# Binder positions against a NodB homology domain

The most distinctive feature of this site is a phenylalanine on one of the target's strands, facing a binder that brings both a helix and a strand to the surface. Greasy residues surround it, with lysines, histidines and an arginine nearby. The target is a NodB homology domain protein from Eubacteriales, and the binder is a 64-residue minibinder.

Target sequence: MLSILKKKKVHVTFFMTGGWIEQYPDDVKAIAAAGHELGNHSENHKQMSTLSSEECKKELMTPHKKVKKLTGIDMKVFRPPYGDYNDTLITTVRECGYSPIQWDVDTHDVDSNTLLRAI

Starting design: QRIRVVWLTPYRDEAGEEIAREIASMGAYMQALVRDPDGNIYLIDVYEDDNGEIVAEVRFFPAQ

This is the structural model for those sequences.
């Protein structure tokens, strides 16, 4: 399953929705066992800037609990669906112990350390 | 399983396509950030299209 990733010696963070975790629990376990990072991509892949803080917390913590049950791992990184975020979402995910992650895809920025950053 | 790899940048290589196909074979509604030993970054969005085909959309950022 993960043989090409191992041969290439790549490091992967997988941002998974709750539905993906439910459909492929053996893959979630295999990813963790291979030493890759598990990340949170919300339960239902909604535009989370439209949600209340309570709704954001539910979308975050439902897949968190699924992964915790499967692997014993507490996920620490979250990628907002569609890259959609606001101050409420960011505050909420940080209160839950998460670092919110967004790709910085500015093609004029050659500093590779800015490709991923905490929002 | 039918897998279609879509590059969203002009850069392509065979190694990146192999990585994208392996990640896409793991299912739908997943995003992957990949860093290889040379410093290249692959951002891969995996989903199922209306035809039931698994799509891996890849953005490639070559090492500096």
């Amino acid at each position: 399953m993960l043989s090409i990733l191992k041969k290439k010696k790549v490091h992967v963070t997988f941002f998974m929705t709750g539905g993906w975790i439910e459909q492929y629990p053996d893959d979630v376990k295999a990813i963790a066992a291979a030493g890759h990072e598990l990340g949170n991509h919300s339960e239902n892949h909604k535009q989370m800037s439209t949600l209340s803080s309570e709704e954001c917390k539910k979308e975050l913590m439902t897949p968190h609990k699924k992964v915790k049950k499967l692997t014993g791992i507490d996920m620490k990184v979250f990628r907002p669906p569609y890259g959609d975020y606001n101050d409420t979402l960011i505050t909420t995910v940080r209160e839950c112990g998460y670092s919110p992650i967004q790709w910085d895809v500015d093609t004029h920025d050659v500093d590779s350390n800015t490709l991923l950053r905490a929002i | 399983q039918r897998i279609r790899v879509v590059w969203l940048t002009p850069y392509r290589d065979e190694a990146g396509e192999e990585i994208a196909r392996e990640i896409a074979s793991m299912g739908a509604y997943m995003q992957a950030l990949v860093r290889d030993p040379d410093g290249n970054i692959y951002l891969i969005d995996v989903y199922e299209d209306d035809n039931g085909e698994i799509v891996a959309e890849v953005r490639f950022f070559p090492a500096q």

The phenylalanine is the target's Phe14. In the starting model, Ile23, Met26 and Met30 of the binder packed against it. The binder's second strand, from Tyr29 to Arg35, paired with the target strand running from His11 to Phe15, while its first helix lay over Ile4, Leu5 and Lys8. Structures and outcomes alike were computed, not measured: each verdict on binding reflects how favorable the modelled interface looked.

## 1. Glycine in place of Ile19

Ile19 sat on the binder's helix, making only slight contact with the target's Ile4, Leu5, Lys8 and Val10. The variant was predicted to bind far more weakly, and the starting design remained the current lead. Its placement was too uncertain to read new contacts. Glycine has no side chain to cover this greasy patch, which may be part of the reason.

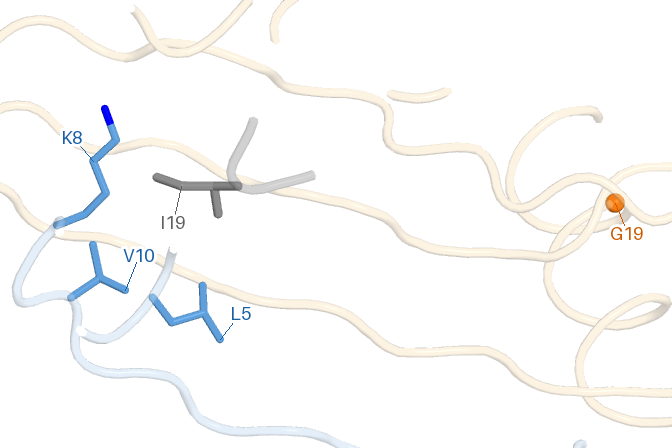
Glycine in place of Ile19, laid onto the earlier design's pose, with the old side chain in gray, the new one in orange and the target's Leu5, Lys8 and Val10 in blue. Throughout, dashed lines are the polar contacts of just the one model drawn; only those that persist from model to model count as bonds in the text.

## 2. Leucine in place of Glu18

One helix position earlier, Glu18 packed against the target's Ile4 and formed a salt bridge with its Lys8. The substitution was predicted to be harmful, and the lead did not change. Again the model gave no dependable pose. Leucine cannot pair with the charge on Lys8, a plausible cause of the loss.

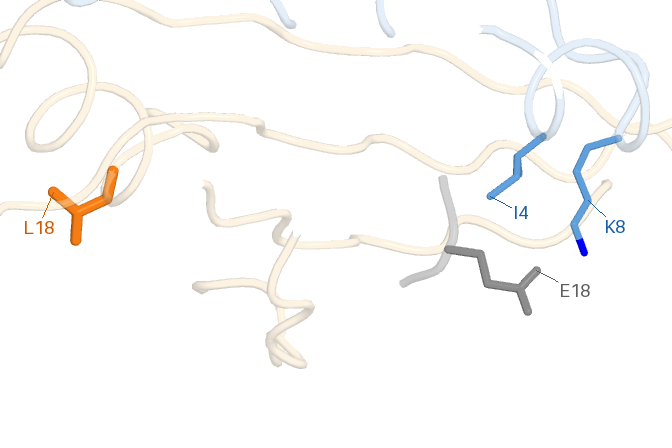
Leucine in place of Glu18, laid onto the earlier design's pose, beside the target's Ile4 and Lys8.

## 3. Aspartate in place of Ile23

Ile23, on the same helix, packed against the target's Leu5 and Phe14. With aspartate there, the variant was expected to have greatly reduced affinity, and it was set aside. No reliable contacts could be assigned. A negative charge probably suits this greasy pocket poorly.

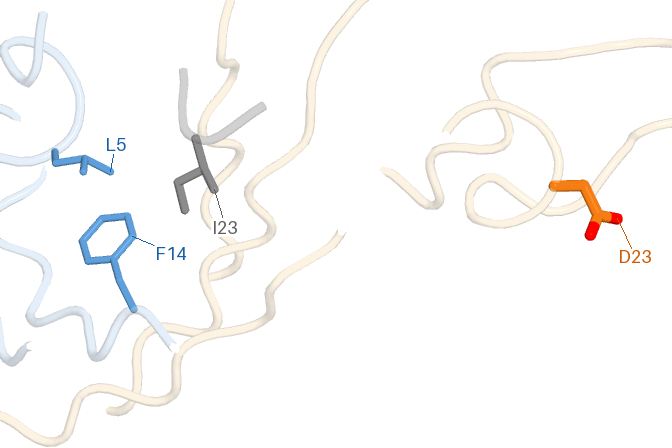
Aspartate in place of Ile23, laid onto the earlier design's pose, near the target's Leu5 and Phe14.

## 4. Asparagine in place of Glu22

Glu22 packed against the target's Met1 and Ile4, and its side chain hydrogen-bonded to the backbone of Leu2. The variant scored far below the current lead in the prediction, so the starting design was kept. Its pose, too, was unreliable. Asparagine is shorter than glutamate and may not reach the same partners.

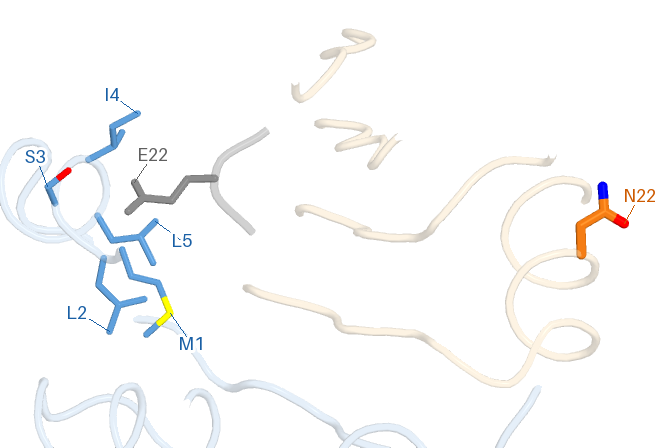
Asparagine in place of Glu22, laid onto the earlier design's pose, with the target's Met1, Leu2, Ser3, Ile4 and Leu5.

## 5. Asparagine in place of Ala32

Ala32 lay on the binder's second strand, only grazing the target's Val12, Thr13 and Phe14. This variant was predicted to bind far more tightly and became the current lead. Asn32 still made only slight contacts, now extending to Phe15. Elsewhere, Ala15 and Ile19 packed against Lys8, and Glu22 exchanged its hydrogen bond to the backbone of Leu2 for one to Ser3. These modest shifts do not explain so large a gain.

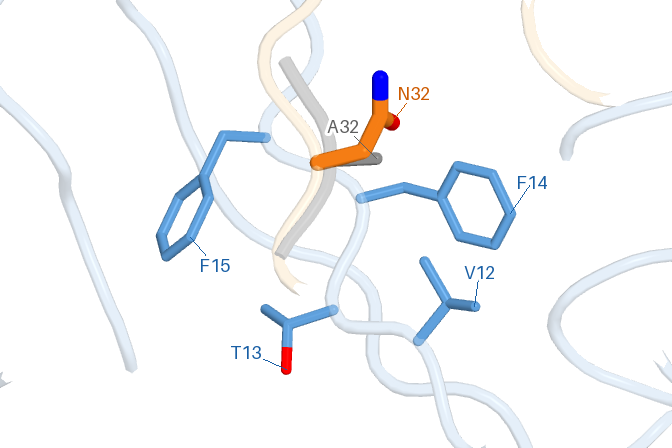
Asparagine in place of Ala32, shown with the target's Val12, Thr13, Phe14 and Phe15.

## 6. Histidine in place of Glu18

In the current lead, Glu18 held its salt bridge with the target's Lys8. Histidine was predicted to be harmless, scoring about level, and the lead was retained. The salt bridge disappeared, leaving slight contact with Ile4 and Lys8. Histidine is still polar, which may be why it was tolerated beside the lysine.

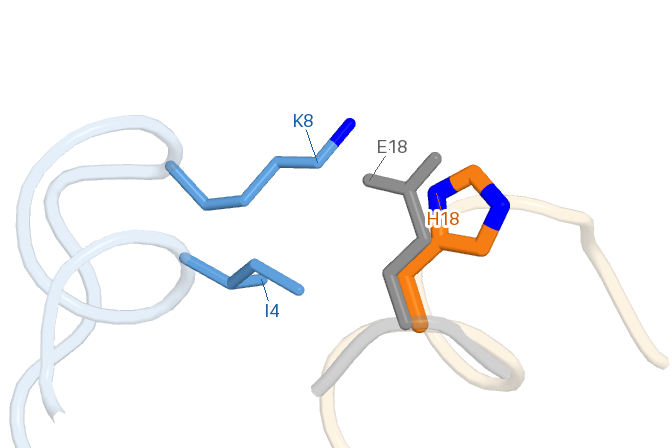
Histidine in place of Glu18, near the target's Ile4 and Lys8.

## 7. Glutamine in place of Pro37

Pro37, in a loop after the second strand, packed against the target's Lys9. Predicted affinity was essentially unchanged, and the lead stayed as it was. Gln37 packed against the same lysine, although the binder's Ile41 lost its contact with Leu115. The preserved local contact fits the neutral result.

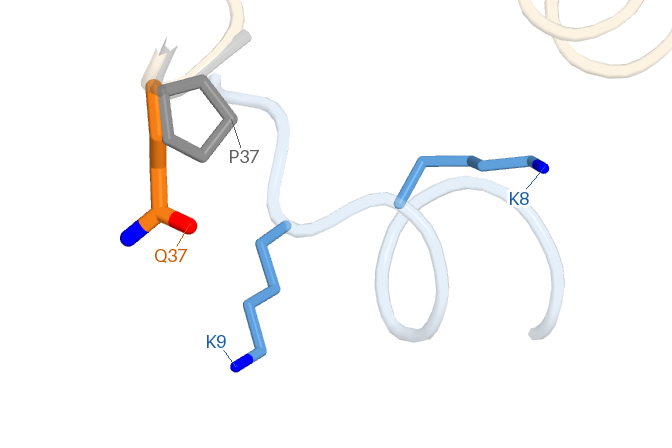
Glutamine in place of Pro37, beside the target's Lys8 and Lys9.

## 8. Phenylalanine in place of Tyr29, with alanine in place of Asn32

Tyr29 opened the second strand, its backbone hydrogen-bonded to the target's Thr17. Asn32 had slight contacts with Val12, Thr13, Phe14 and Phe15. The pair was predicted to be helpful, and this variant became the current lead. Phe29 kept the backbone bond, Ala32 grazed only Val12 and Thr13, and Leu43 gained packing on Leu115.

Since alanine was the original residue at position 32, the new lead differed from the starting design only by Phe29. That substitution alone therefore accounts for its predicted advantage over the start, although the contacts do not show why.

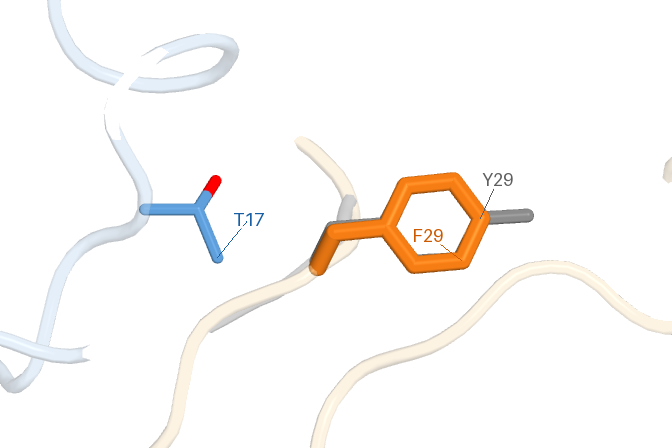
Phenylalanine in place of Tyr29, from the variant that also carried alanine in place of Asn32, with the target's Thr17.

## 9. Alanine in place of Glu22, with phenylalanine in place of Met26

Glu22 packed against the target's Leu2 and Ile4, and its side chain hydrogen-bonded to Ser3 and to the backbone of Ser3, Ile4 and Leu5. Met26 packed against Leu2, Phe14, Trp20, Asp27 and Ile31. Together, the substitutions were expected to reduce affinity, and the lead was unchanged. Ala22 packed against Met1 and Ile4 but made no hydrogen bonds; Phe26 kept its predecessor's packing and added Met1. The lost polar contacts are a likely factor, but the pair does not separate the two effects.

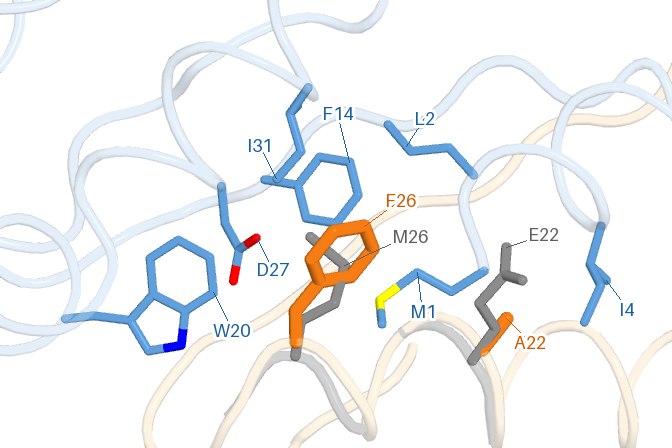
Phenylalanine in place of Met26 and alanine in place of Glu22, with the target's Met1, Leu2, Ile4, Phe14, Trp20, Asp27 and Ile31.

## 10. Tyrosine in place of Leu43

Leu43, on the third strand, packed against the target's Trp103 and Leu115. The tyrosine variant scored about level with the current lead in the prediction and was not carried forward. Tyr43 kept both contacts, packed against Leu116 and hydrogen-bonded to the backbone of Leu115 and Leu116. Those additions brought no predicted gain, and the contacts do not say why.

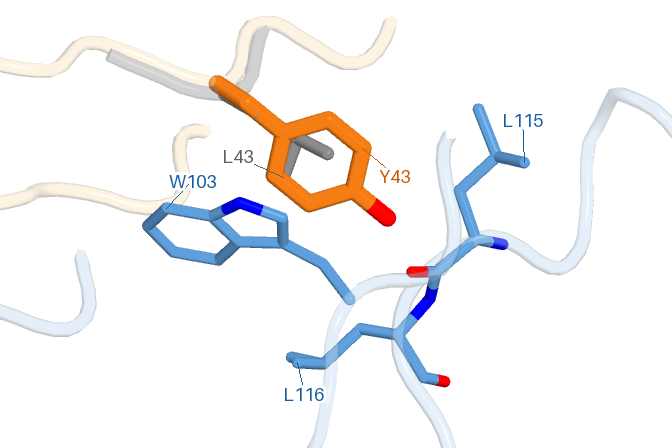
Tyrosine in place of Leu43, near the target's Trp103, Leu115 and Leu116.

## 11. Alanine in place of Gln31

Gln31 paired through its backbone with the target's Phe15, while its side chain packed against His41 and Trp103 and hydrogen-bonded to Arg79. The variant was predicted to bind more tightly, becoming the current lead. Ala31 kept the backbone pairing and packed against Phe15. Elsewhere, Asp45 formed a salt bridge with Arg79, and Phe29 packed against His45. The smaller side chain may have left Arg79 free to pair with an opposite charge.

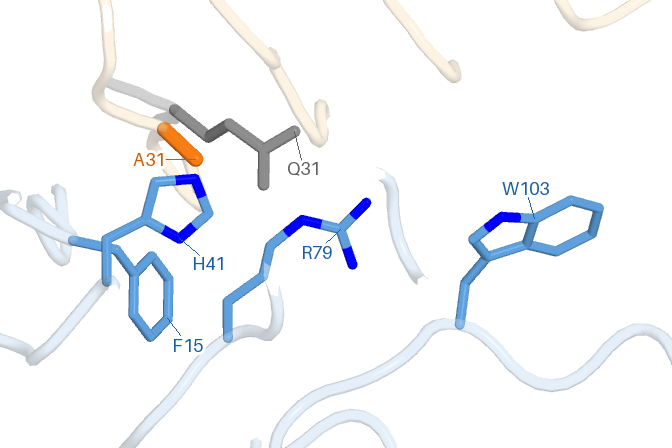
Alanine in place of Gln31, with the target's Phe15, His41, Arg79 and Trp103.

## 12. Serine in place of Ala15

Ala15, early in the helix, packed against the target's Lys8. Serine was predicted to be neutral, and the lead remained in place. It kept the packing and added a hydrogen bond to Lys8. Serine is nearly as small as alanine, which fits its easy acceptance.

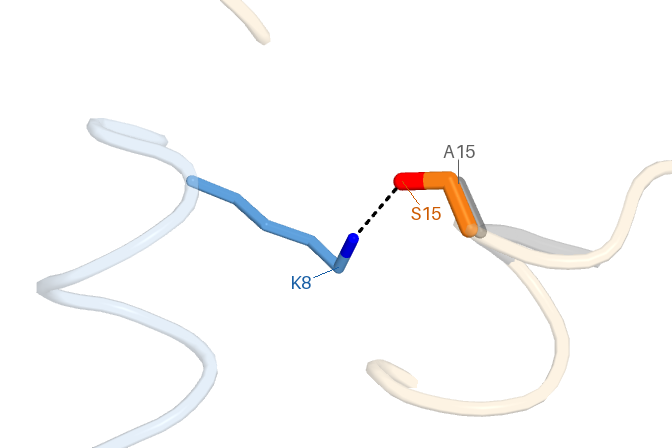
Serine in place of Ala15, beside the target's Lys8.

## 13. Tyrosine in place of Val34

Val34, on the second strand, packed against the target's Val10 and Val12. The variant scored below the current lead in the prediction and was dropped. Tyr34 still packed against both valines, but Arg35 lost its backbone pairing with His11, and Pro37 and Ala15 lost their lysine contacts. Tyrosine's bulk may have disturbed the neighboring strand contacts.

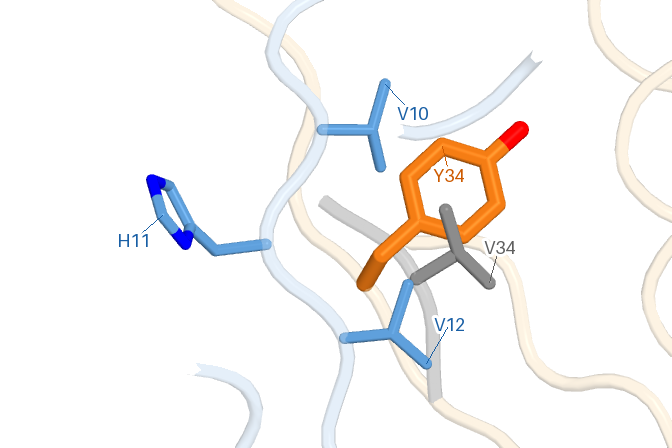
Tyrosine in place of Val34, with the target's Val10, His11 and Val12.

## 14. Leucine in place of Glu18

This substitution returned in the newer lead, where Glu18 again formed a salt bridge with the target's Lys8. It was predicted to be strongly harmful, and the lead was kept. Leu18 packed against Ile4 but lost the salt bridge. Greasy contact apparently did not make up for a polar partner near Lys8.

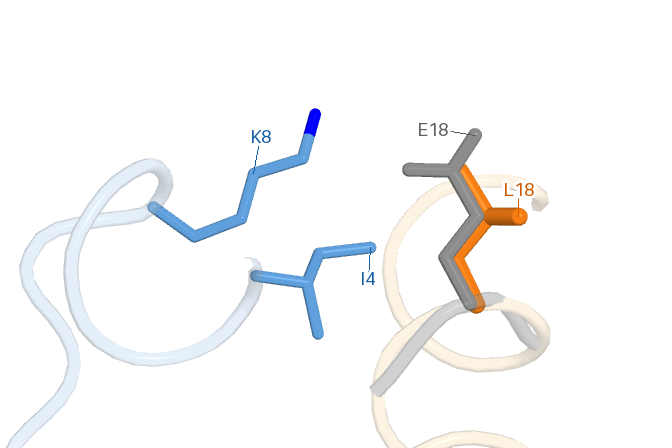
Leucine in place of Glu18 in the newer lead, near the target's Ile4 and Lys8.

## 15. Methionine in place of Leu43

Leu43 now packed against the target's Trp103 alone. Methionine left predicted affinity about the same, so the lead did not change. Met43 kept that contact and added Phe15 and Arg79. Both side chains are greasy and of similar size, consistent with the small effect.

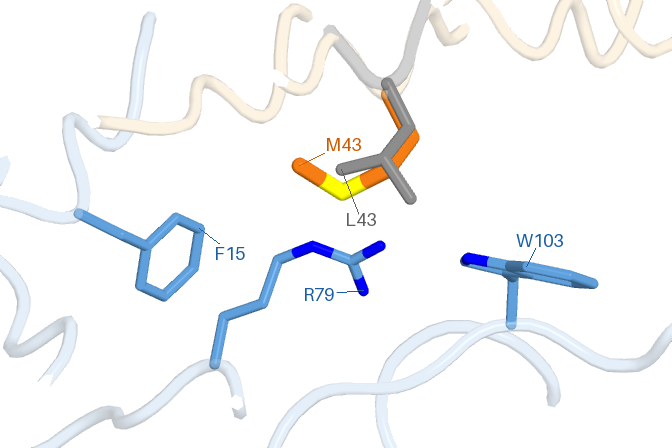
Methionine in place of Leu43, with the target's Phe15, Arg79 and Trp103.

## 16. Valine in place of Ala31, with arginine in place of Phe61

Ala31 paired with and packed against the target's Phe15, while Phe61, on the fourth strand, had no steady contact. The pair was predicted to be harmless overall, and the lead stood. Val31 kept its Phe15 contacts and added His41 and Arg79; Arg61 packed against Trp103 and hydrogen-bonded to the backbone of Val110. Asp45 lost its salt bridge with Arg79, which may have offset these additions. The separate effects remain unknown.

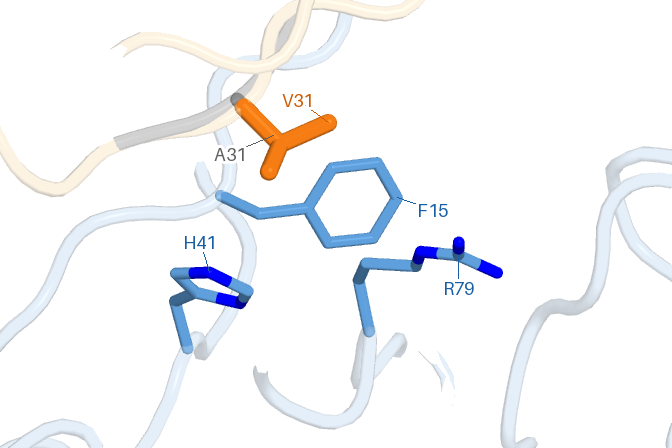
Valine in place of Ala31, from the variant that also carried arginine in place of Phe61, with the target's Phe15, His41 and Arg79.

## 17. Tyrosine in place of Ala15, with methionine in place of Val34

Ala15 packed against the target's Lys8, and Val34 against Val10 and Val12. The combined variant was expected to have much lower affinity and was not adopted. Tyr15 touched Lys8 and Val10, and Met34 kept both valines, but Glu22 lost its packing on Leu2 and its hydrogen bonds to Ser3. Added bulk may have shifted the helix, though neither substitution can be blamed alone.

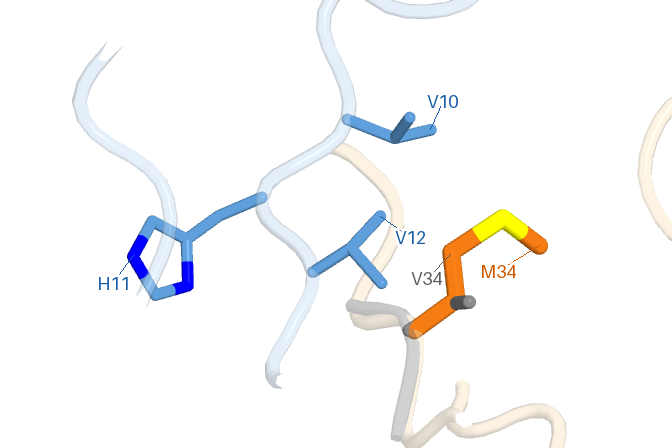
Methionine in place of Val34, from the variant that also carried tyrosine in place of Ala15, with the target's Val10, His11 and Val12.

## 18. Isoleucine in place of Ala15

Ala15 still packed against the target's Lys8. Isoleucine was predicted to bind more weakly, leaving the lead unchanged. Ile15 only grazed Lys8, and Glu22 again lost its contacts with Leu2 and Ser3, while Met26 gained packing on Met1 and Asp27. The larger side chain probably crowded this part of the helix.

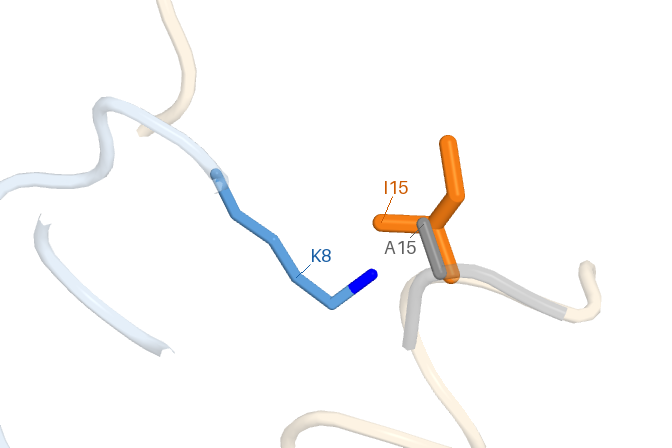
Isoleucine in place of Ala15, beside the target's Lys8.

## The final design

The best design overall was the variant from section 11. It carried phenylalanine at position 29 and alanine at position 31, and was predicted to bind far more tightly than the starting design.

Final design: QRIRVVWLTPYRDEAGEEIAREIASMGAFMAALVRDPDGNIYLIDVYEDDNGEIVAEVRFFPAQ

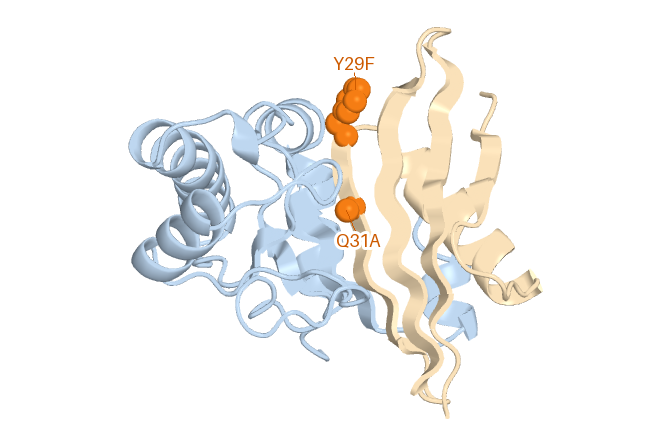
The whole final complex, with the target in pale blue, the binder in pale orange and the side chains that differ from the start as orange spheres.

## What this target wants from a binder

On the helix, the predictions favored greasy side chains at positions 19 and 23, facing Leu5 and, at 23, Phe14. Glycine at 19 and aspartate at 23 were the clear warnings. Position 22 favored glutamate, which reached Ser3 and the nearby backbone; asparagine scored poorly, as did alanine when paired with a change at 26. Near Lys8, position 18 accepted glutamate or histidine but not leucine, and position 15 favored a small residue, alanine or serine, over isoleucine.

On the second strand, backbone pairing with His11, Thr13 and Phe15 ran through the final model. Phenylalanine was favored over tyrosine at 29, and alanine over glutamine at 31. Valine suited 34 better than tyrosine; methionine there was tried only alongside a change at 15. Position 32 stayed puzzling: asparagine helped the starting design, yet the final design did without it.

At the rim, position 43 tolerated leucine, methionine or tyrosine against Trp103, and position 37 accepted proline or glutamine beside Lys9. Asp45 offered a fitting charge for Arg79, though it was never tested directly. Overall, the predictions favor greasy contacts around Phe14, polar ones near Lys8 and Ser3, and restraint in size where helix and strand sit close to the target.